# Designing a minibinder against a bacterial benzoate regulator

The binder covers a mixed surface of the anaerobic benzoate catabolism transcriptional regulator: an exposed strand, nonpolar side chains from nearby helices, and adjoining loops.

Target sequence: MNLHEIGHWIKANRRVKKLTQAEMAKKCGISRVTLGKLERGEFGNTSVIALYYLVKALGYEIDFKPIRNFGLPTLDEIAEAKANKT

Starting binder, 93 residues: SYEVYVPKEYEEKIIKAEREYLKENSPKRPSLKDVLNFAKFMIDFLNELYGGEPFEGELFLSSLDGKLIANLYIVRGDILVYQASWEIIIRPQ

Co-folded model of the target and the binder:
């Protein structure tokens, strides 16, 4: 499932529960602006914990699959970290 | 943006600590609690190794090749000393 499909899935599940963005955001402890970004597939700079509570509120689980060997930042990871701070 | 600061001697100690922790703590389907426990362990280890003010852990989302990514950054101000990443998998309960 790609990022746009995840955003659409979030919106669809919220609408099935007949909740507004404001109501869902309040239940999850996130801003309505953040929820709007997530529903559009814009996940950058959003807290993992915020996503976790949203996904749990929708009745789903999150697992974390390691992508790389854990450890020290690589040059690519340094560039990614610089981009995400702003 | 972050500046990376990891002396070579510290690099070897960090890798060893990471491997030893994961040897005892590698569930098949890591949960958020497992990620947070890992983060706590690494932060505590790095605080002892570096000394000085406590490091902070930041756990943020990003995307890579259409996949949703969780990134752990362990930082002190603008200094980055550790990073780890996971693909986020959403599934029914």

The binder's third strand pairs with target residues 61–67, while its first two strands lie against target L3, I6, F43 and V48. All structures and binding effects described here are predictions, not measurements. Each trial makes substitutions in the incumbent, the best binder so far.

## Trial 1: S85T and E87D

Together, S85T and E87D bring a predicted affinity gain. Both third-strand positions keep their backbone hydrogen bonds, to target I67 and K65 respectively, and the shorter D87 now also touches I67. Threonine's β-branch favors strands and may steady the pairing, though neither substitution is tested alone. This variant becomes the incumbent.

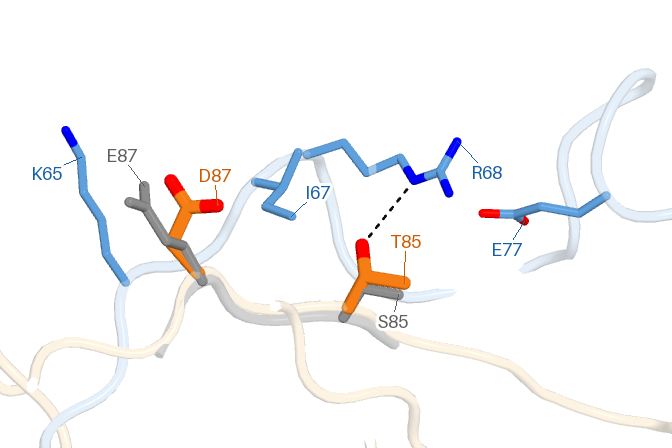
S85T and E87D near target K65, I67 and R68, with old side chains gray, new ones orange and target residues blue. Here and below, any dashes link polar atoms that lie close in one sampled model; the text follows the consensus of the predictions, so the two can differ.

## Trial 2: K67Q and I90L

Predicted binding under K67Q and I90L is preserved. Binder K67, in the second strand, only grazes target L3, and glutamine finds no lasting partner. In the third strand, leucine at 90 exchanges target W9 and Y60 for I6 and V55, apparently an even trade of nonpolar neighbors. The incumbent stays.

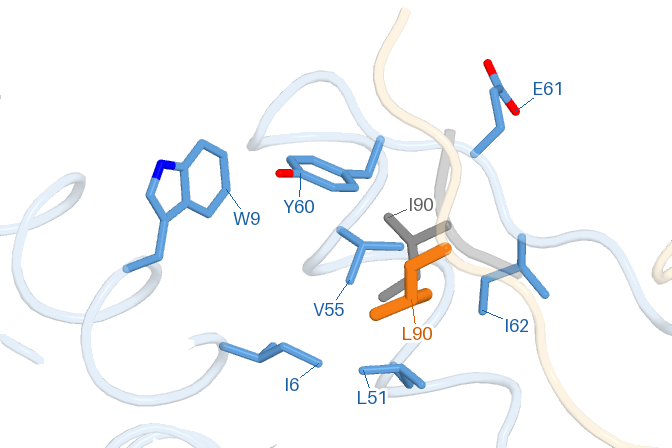
I90L among target I6, W9, V55 and Y60.

## Trial 3: S1M and R91E

The model says S1M with R91E weakens the interface. Binder R91, in the third strand, lies against target E61 and D63 and forms a salt bridge with D63. Glutamate keeps only the backbone bond to E61 and puts negative charge beside two acids. That probably outweighs the new contact between the binder's N-terminal methionine and target K82. Neither is kept.

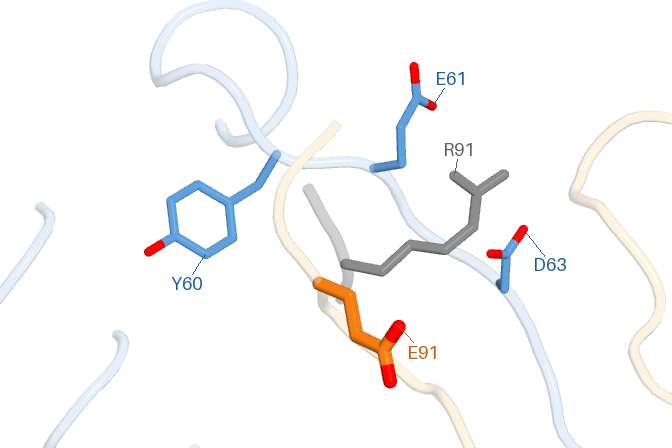
R91E beside target E61 and D63.

## Trial 4: F38Y and I69V

The F38Y, I69V mutant looks like a wash in the prediction. Neither ring at binder position 38, in the second helix, engages the target consistently. Valine at 69, in the second strand, nearly loses isoleucine's contact with target I67, at no evident cost. The incumbent stands.

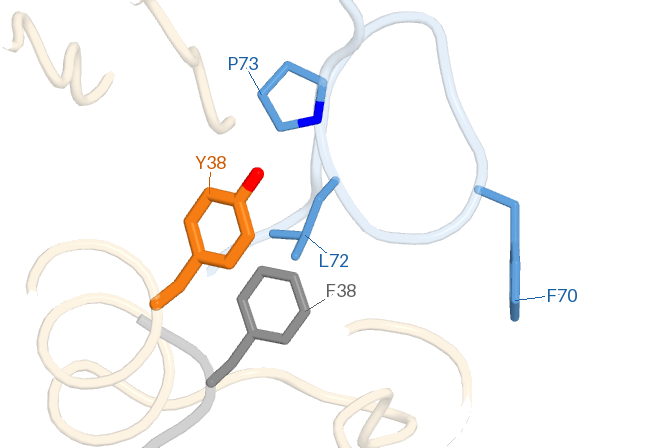
F38Y with target F70, L72 and P73.

## Trial 5: S1L and I14T

Once S1L and I14T are made, the binder is expected to grip about as tightly as the incumbent. The N-terminal leucine reaches target K82, whereas serine only brushed K85. In the first helix, the smaller, polar threonine gives up isoleucine's contact with target L72. These effects may cancel or both be minor, and the pair is set aside.

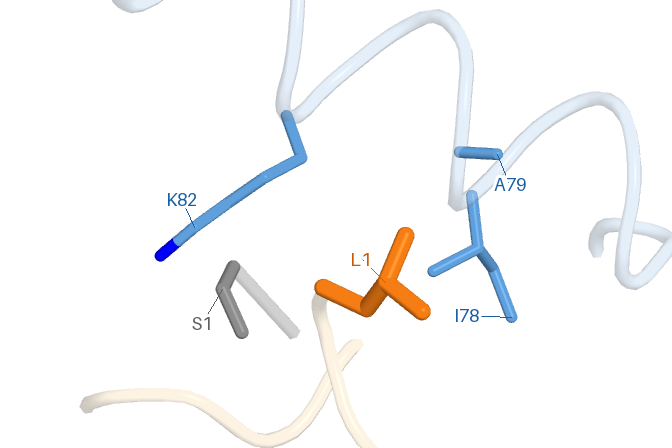
S1L near target I78, A79 and K82, with the old binder laid onto the new pose.

## Trial 6: L68F and D87E

A predicted affinity loss follows L68F and D87E. Binder L68, in the second strand, nestles against target I6 and F43. Phenylalanine adds target L3 and L51, but binder I88 loses L51, so the ring may crowd its neighbors. The restored glutamate at 87 keeps aspartate's contacts, yet undoes part of trial 1 and may share the blame. Both are discarded.

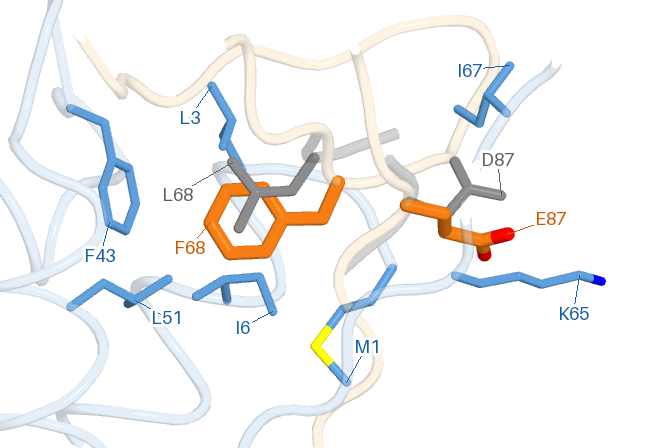
L68F and D87E with target L3, I6, F43, L51, K65 and I67.

## Trial 7: L22F and L68K

Modelled binding under L22F and L68K is impaired. Phenylalanine in the first helix gains a contact with target F70. Lysine at 68 touches target M1 and I6 but abandons F43, and binder I88 again loses target L51. A charged side chain probably suits this greasy patch poorly. The incumbent remains.

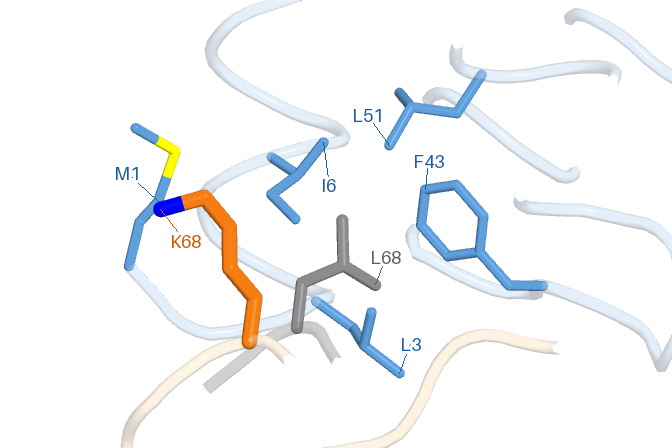
L68K near target M1, I6, F43 and L51.

## Trial 8: V4A and I15T

According to the model, V4A with I15T leaves the interface about as strong as before. Alanine in the N-terminal loop lets go of target I78, and threonine in the first helix lets go of target L72. Binder Y2 picks up I78, perhaps compensating. Neither substitution is adopted.

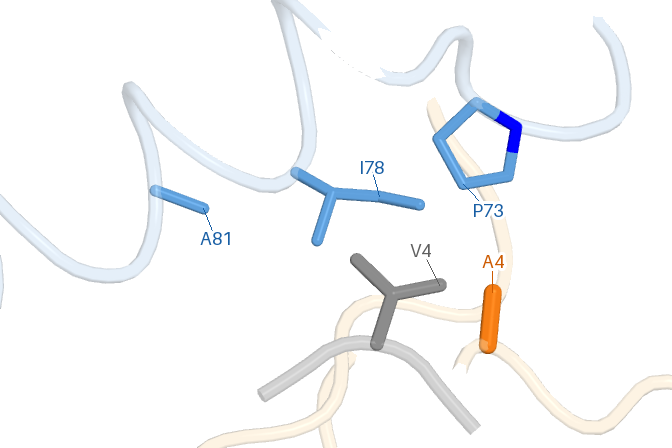
V4A near target P73, I78 and A81.

## Trial 9: L61E and L68G

The L61E, L68G mutant looks like a step backward in predicted binding. Binder L61, in the first strand, contacts target F43, T46, S47, V48 and L51. Glutamate adds hydrogen bonds to target G44 and T46 but loses S47, V48 and L51. Glycine at 68 gives up target I6 and F43. The new polar bonds apparently cannot replace two leucines' worth of nonpolar packing, and the variant is dropped.

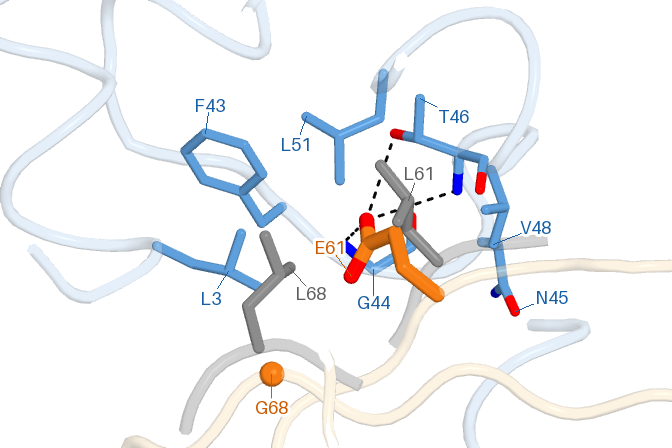
L61E and L68G with target L3, F43, G44, T46, V48 and L51.

## Trial 10: P30I and W86R

With P30I and W86R in place, the predicted grip roughly matches the incumbent's. Isoleucine at loop position 30 keeps the backbone bond to target F64 and adds contact with P66. Arginine in the third strand trades tryptophan's contacts with target K65 and P66 for I67, while still touching F64, perhaps through its aliphatic stem. The incumbent is unchanged.

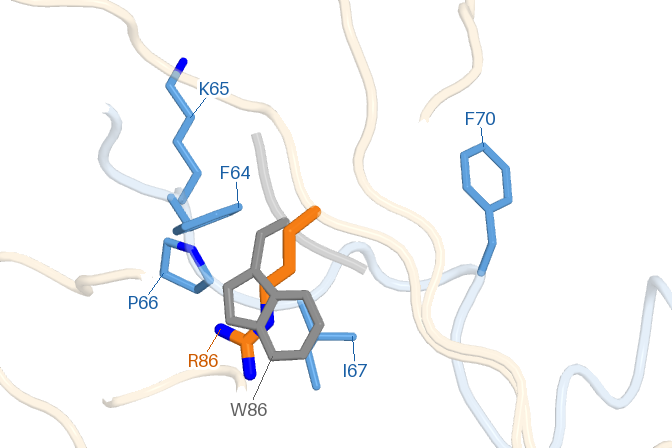
W86R along target F64, K65, P66 and I67.

## Trial 11: L68V and L80F

L68V and L80F bring a large predicted affinity loss. The model cannot place this binder reliably, so its contacts cannot be interpreted. Valine may be too short to reach target I6 and F43 as leucine does. Phenylalanine at 80, a third-strand position previously without a stable target partner, might instead disturb the binder's fold. Both are rejected.

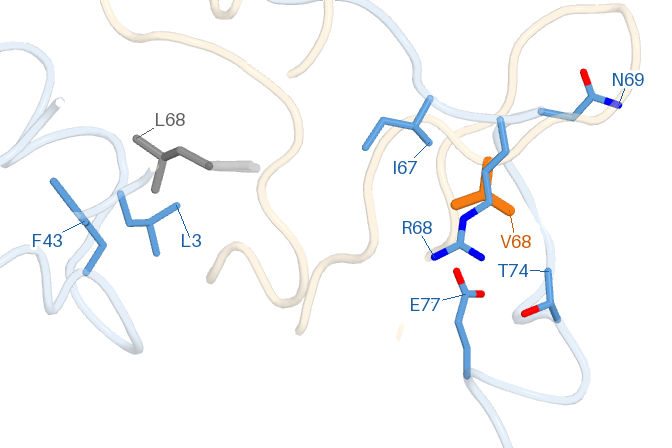
L68V with target L3, F43 and I67, the variant laid onto the earlier design's pose.

## Trial 12: P30Q and F60A

Under P30Q and F60A, computed binding is preserved. Glutamine shifts its side-chain contact from target F64 to P66 but retains the backbone bond to F64, as isoleucine did. Binder F60, in the first strand, only skims target T46, S47 and V48, which may explain why removing its ring is tolerated. The incumbent holds.

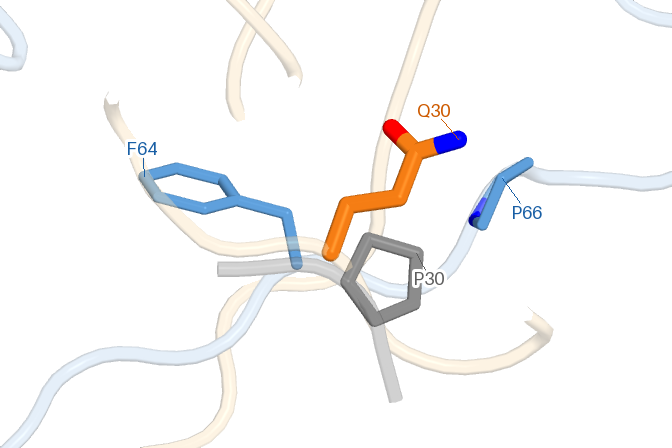
P30Q beside target F64 and P66.

## Trial 13: I89V and R91L

The model has I89V with R91L weakening the interface. Both third-strand residues keep their backbone bonds and still touch target D63, but leucine cannot form arginine's salt bridge. Read alongside trial 3, this suggests that the positive charge matters, since even a neutral replacement accompanies a loss. Neither is retained.

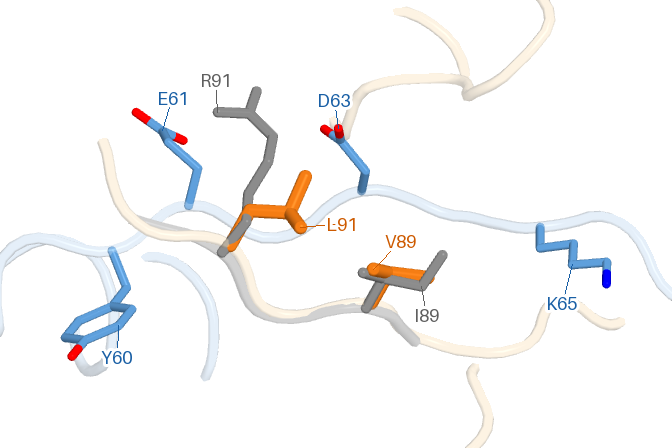
I89V and R91L opposite target E61, D63 and K65.

## Trial 14: L68N and D87R

As modelled, the L68N, D87R mutant is a step backward. Asparagine hydrogen-bonds to the backbone of target M1 and L3 but leaves F43, and binder I88 loses target L51. Arginine at 87 keeps aspartate's contacts, although its charge may sit badly near target K65. Losing leucine at 68 is again a plausible cause, and the incumbent stays.

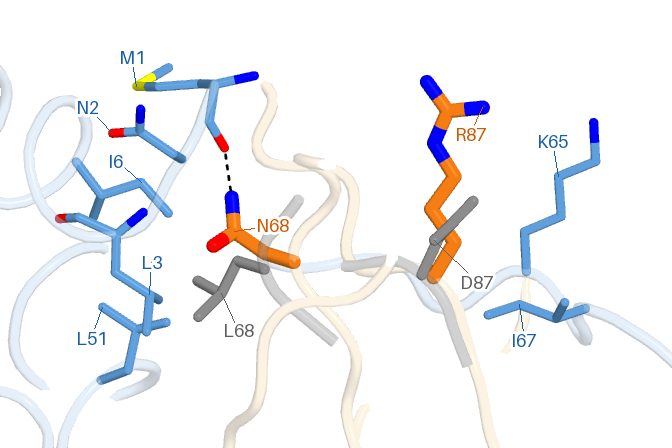
L68N and D87R with target M1, L3, I6, K65 and I67.

## Trial 15: S63L and Y82M

Once S63L and Y82M are made, the binder is expected to grip more loosely than the incumbent. Position 63, in the first strand, still touches target L3, and position 82, in the third, still touches target G71. Binder I88 loses target L51, but the substituted residues' own contacts do not explain the result. The pair is discarded.

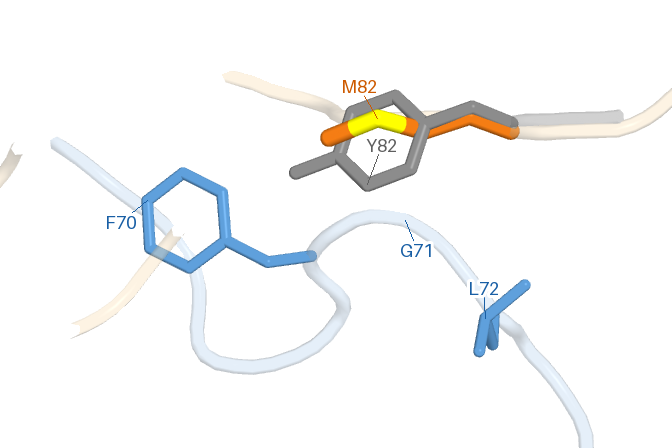
Y82M beside target F70, G71 and L72.

## Trial 16: E11R and F60L

E11R and F60L yield a predicted affinity gain. In the first helix, glutamate touched target L72, whereas arginine forms a salt bridge with target D76, in an acidic stretch that should welcome positive charge. Leucine at 60 replaces glancing contacts with a firmer one to target N45. Either could contribute, and both enter the incumbent.

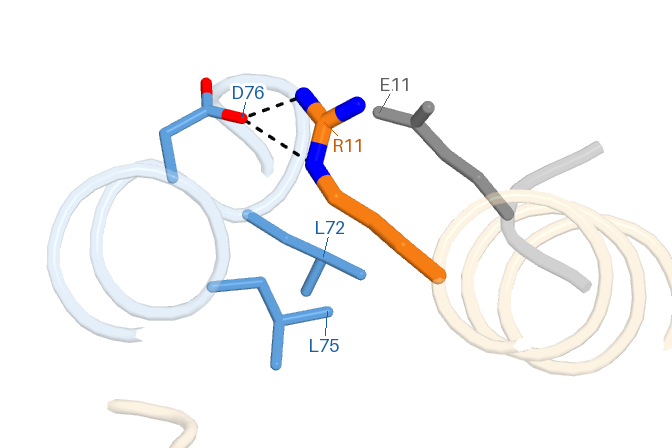
E11R near target L72, L75 and D76.

## Trial 17: L59F and W86Y

Predicted binding under L59F and W86Y is improved. Phenylalanine in the first strand keeps leucine's backbone bond and contact with target V48, and also reaches target F64. Tyrosine at 86 retains target F64 and P66 and adds K65. Closer aromatic packing around F64 may explain the gain, which comes although binder R11 loses its bridge to target D76. Both are carried forward.

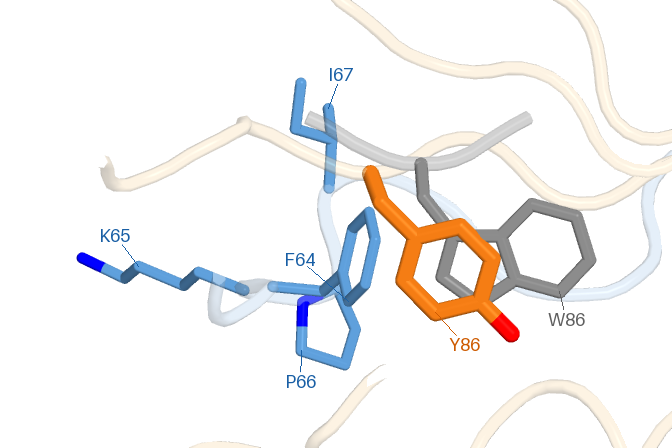
W86Y against target F64, K65 and P66.

## The resulting design

The overall best combines E11R, L59F, F60L, S85T, W86Y and E87D. It is predicted to bind far better than the start, with a confidently modelled interface.

Final sequence: SYEVYVPKEYREKIIKAEREYLKENSPKRPSLKDVLNFAKFMIDFLNELYGGEPFEGEFLLSSLDGKLIANLYIVRGDILVYQATYDIIIRPQ

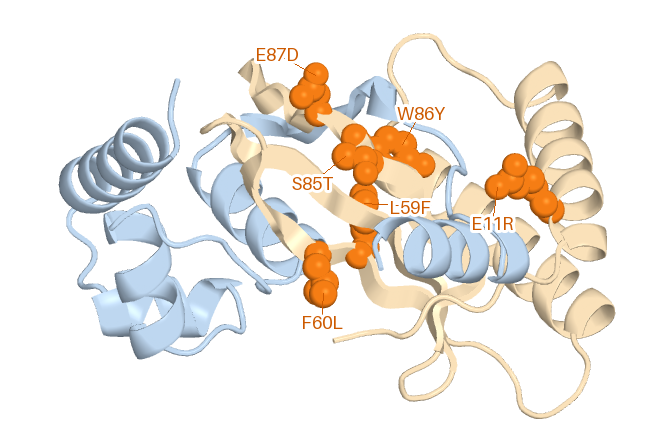
The final complex, with the target pale blue, the binder pale orange and side chains that differ from the start as orange spheres.

## What this target wants from a binder

The predictions favor a binder strand, residues 85–93, paired with the target's exposed strand. They favor T85 with D87 along it, and arginine at 91 facing target E61 and D63. Around target F64, they favor the aromatic pair F59 and Y86 on the binder.

The patch formed by target I6, F43, V48 and L51 appears best served by leucines at binder positions 61 and 68. Larger, smaller, polar and charged replacements at 68 all accompany predicted losses, although each comes with a second substitution. Arginine at 11, introduced with L60, seems to suit the target's acidic helix, pairing with target E77 in the final model.

Binder position 30 tolerates varied side chains while its backbone bond persists. The predictions argue against removing the positive charge at 91, and against trading nonpolar packing at 61 and 68 for extra hydrogen bonds.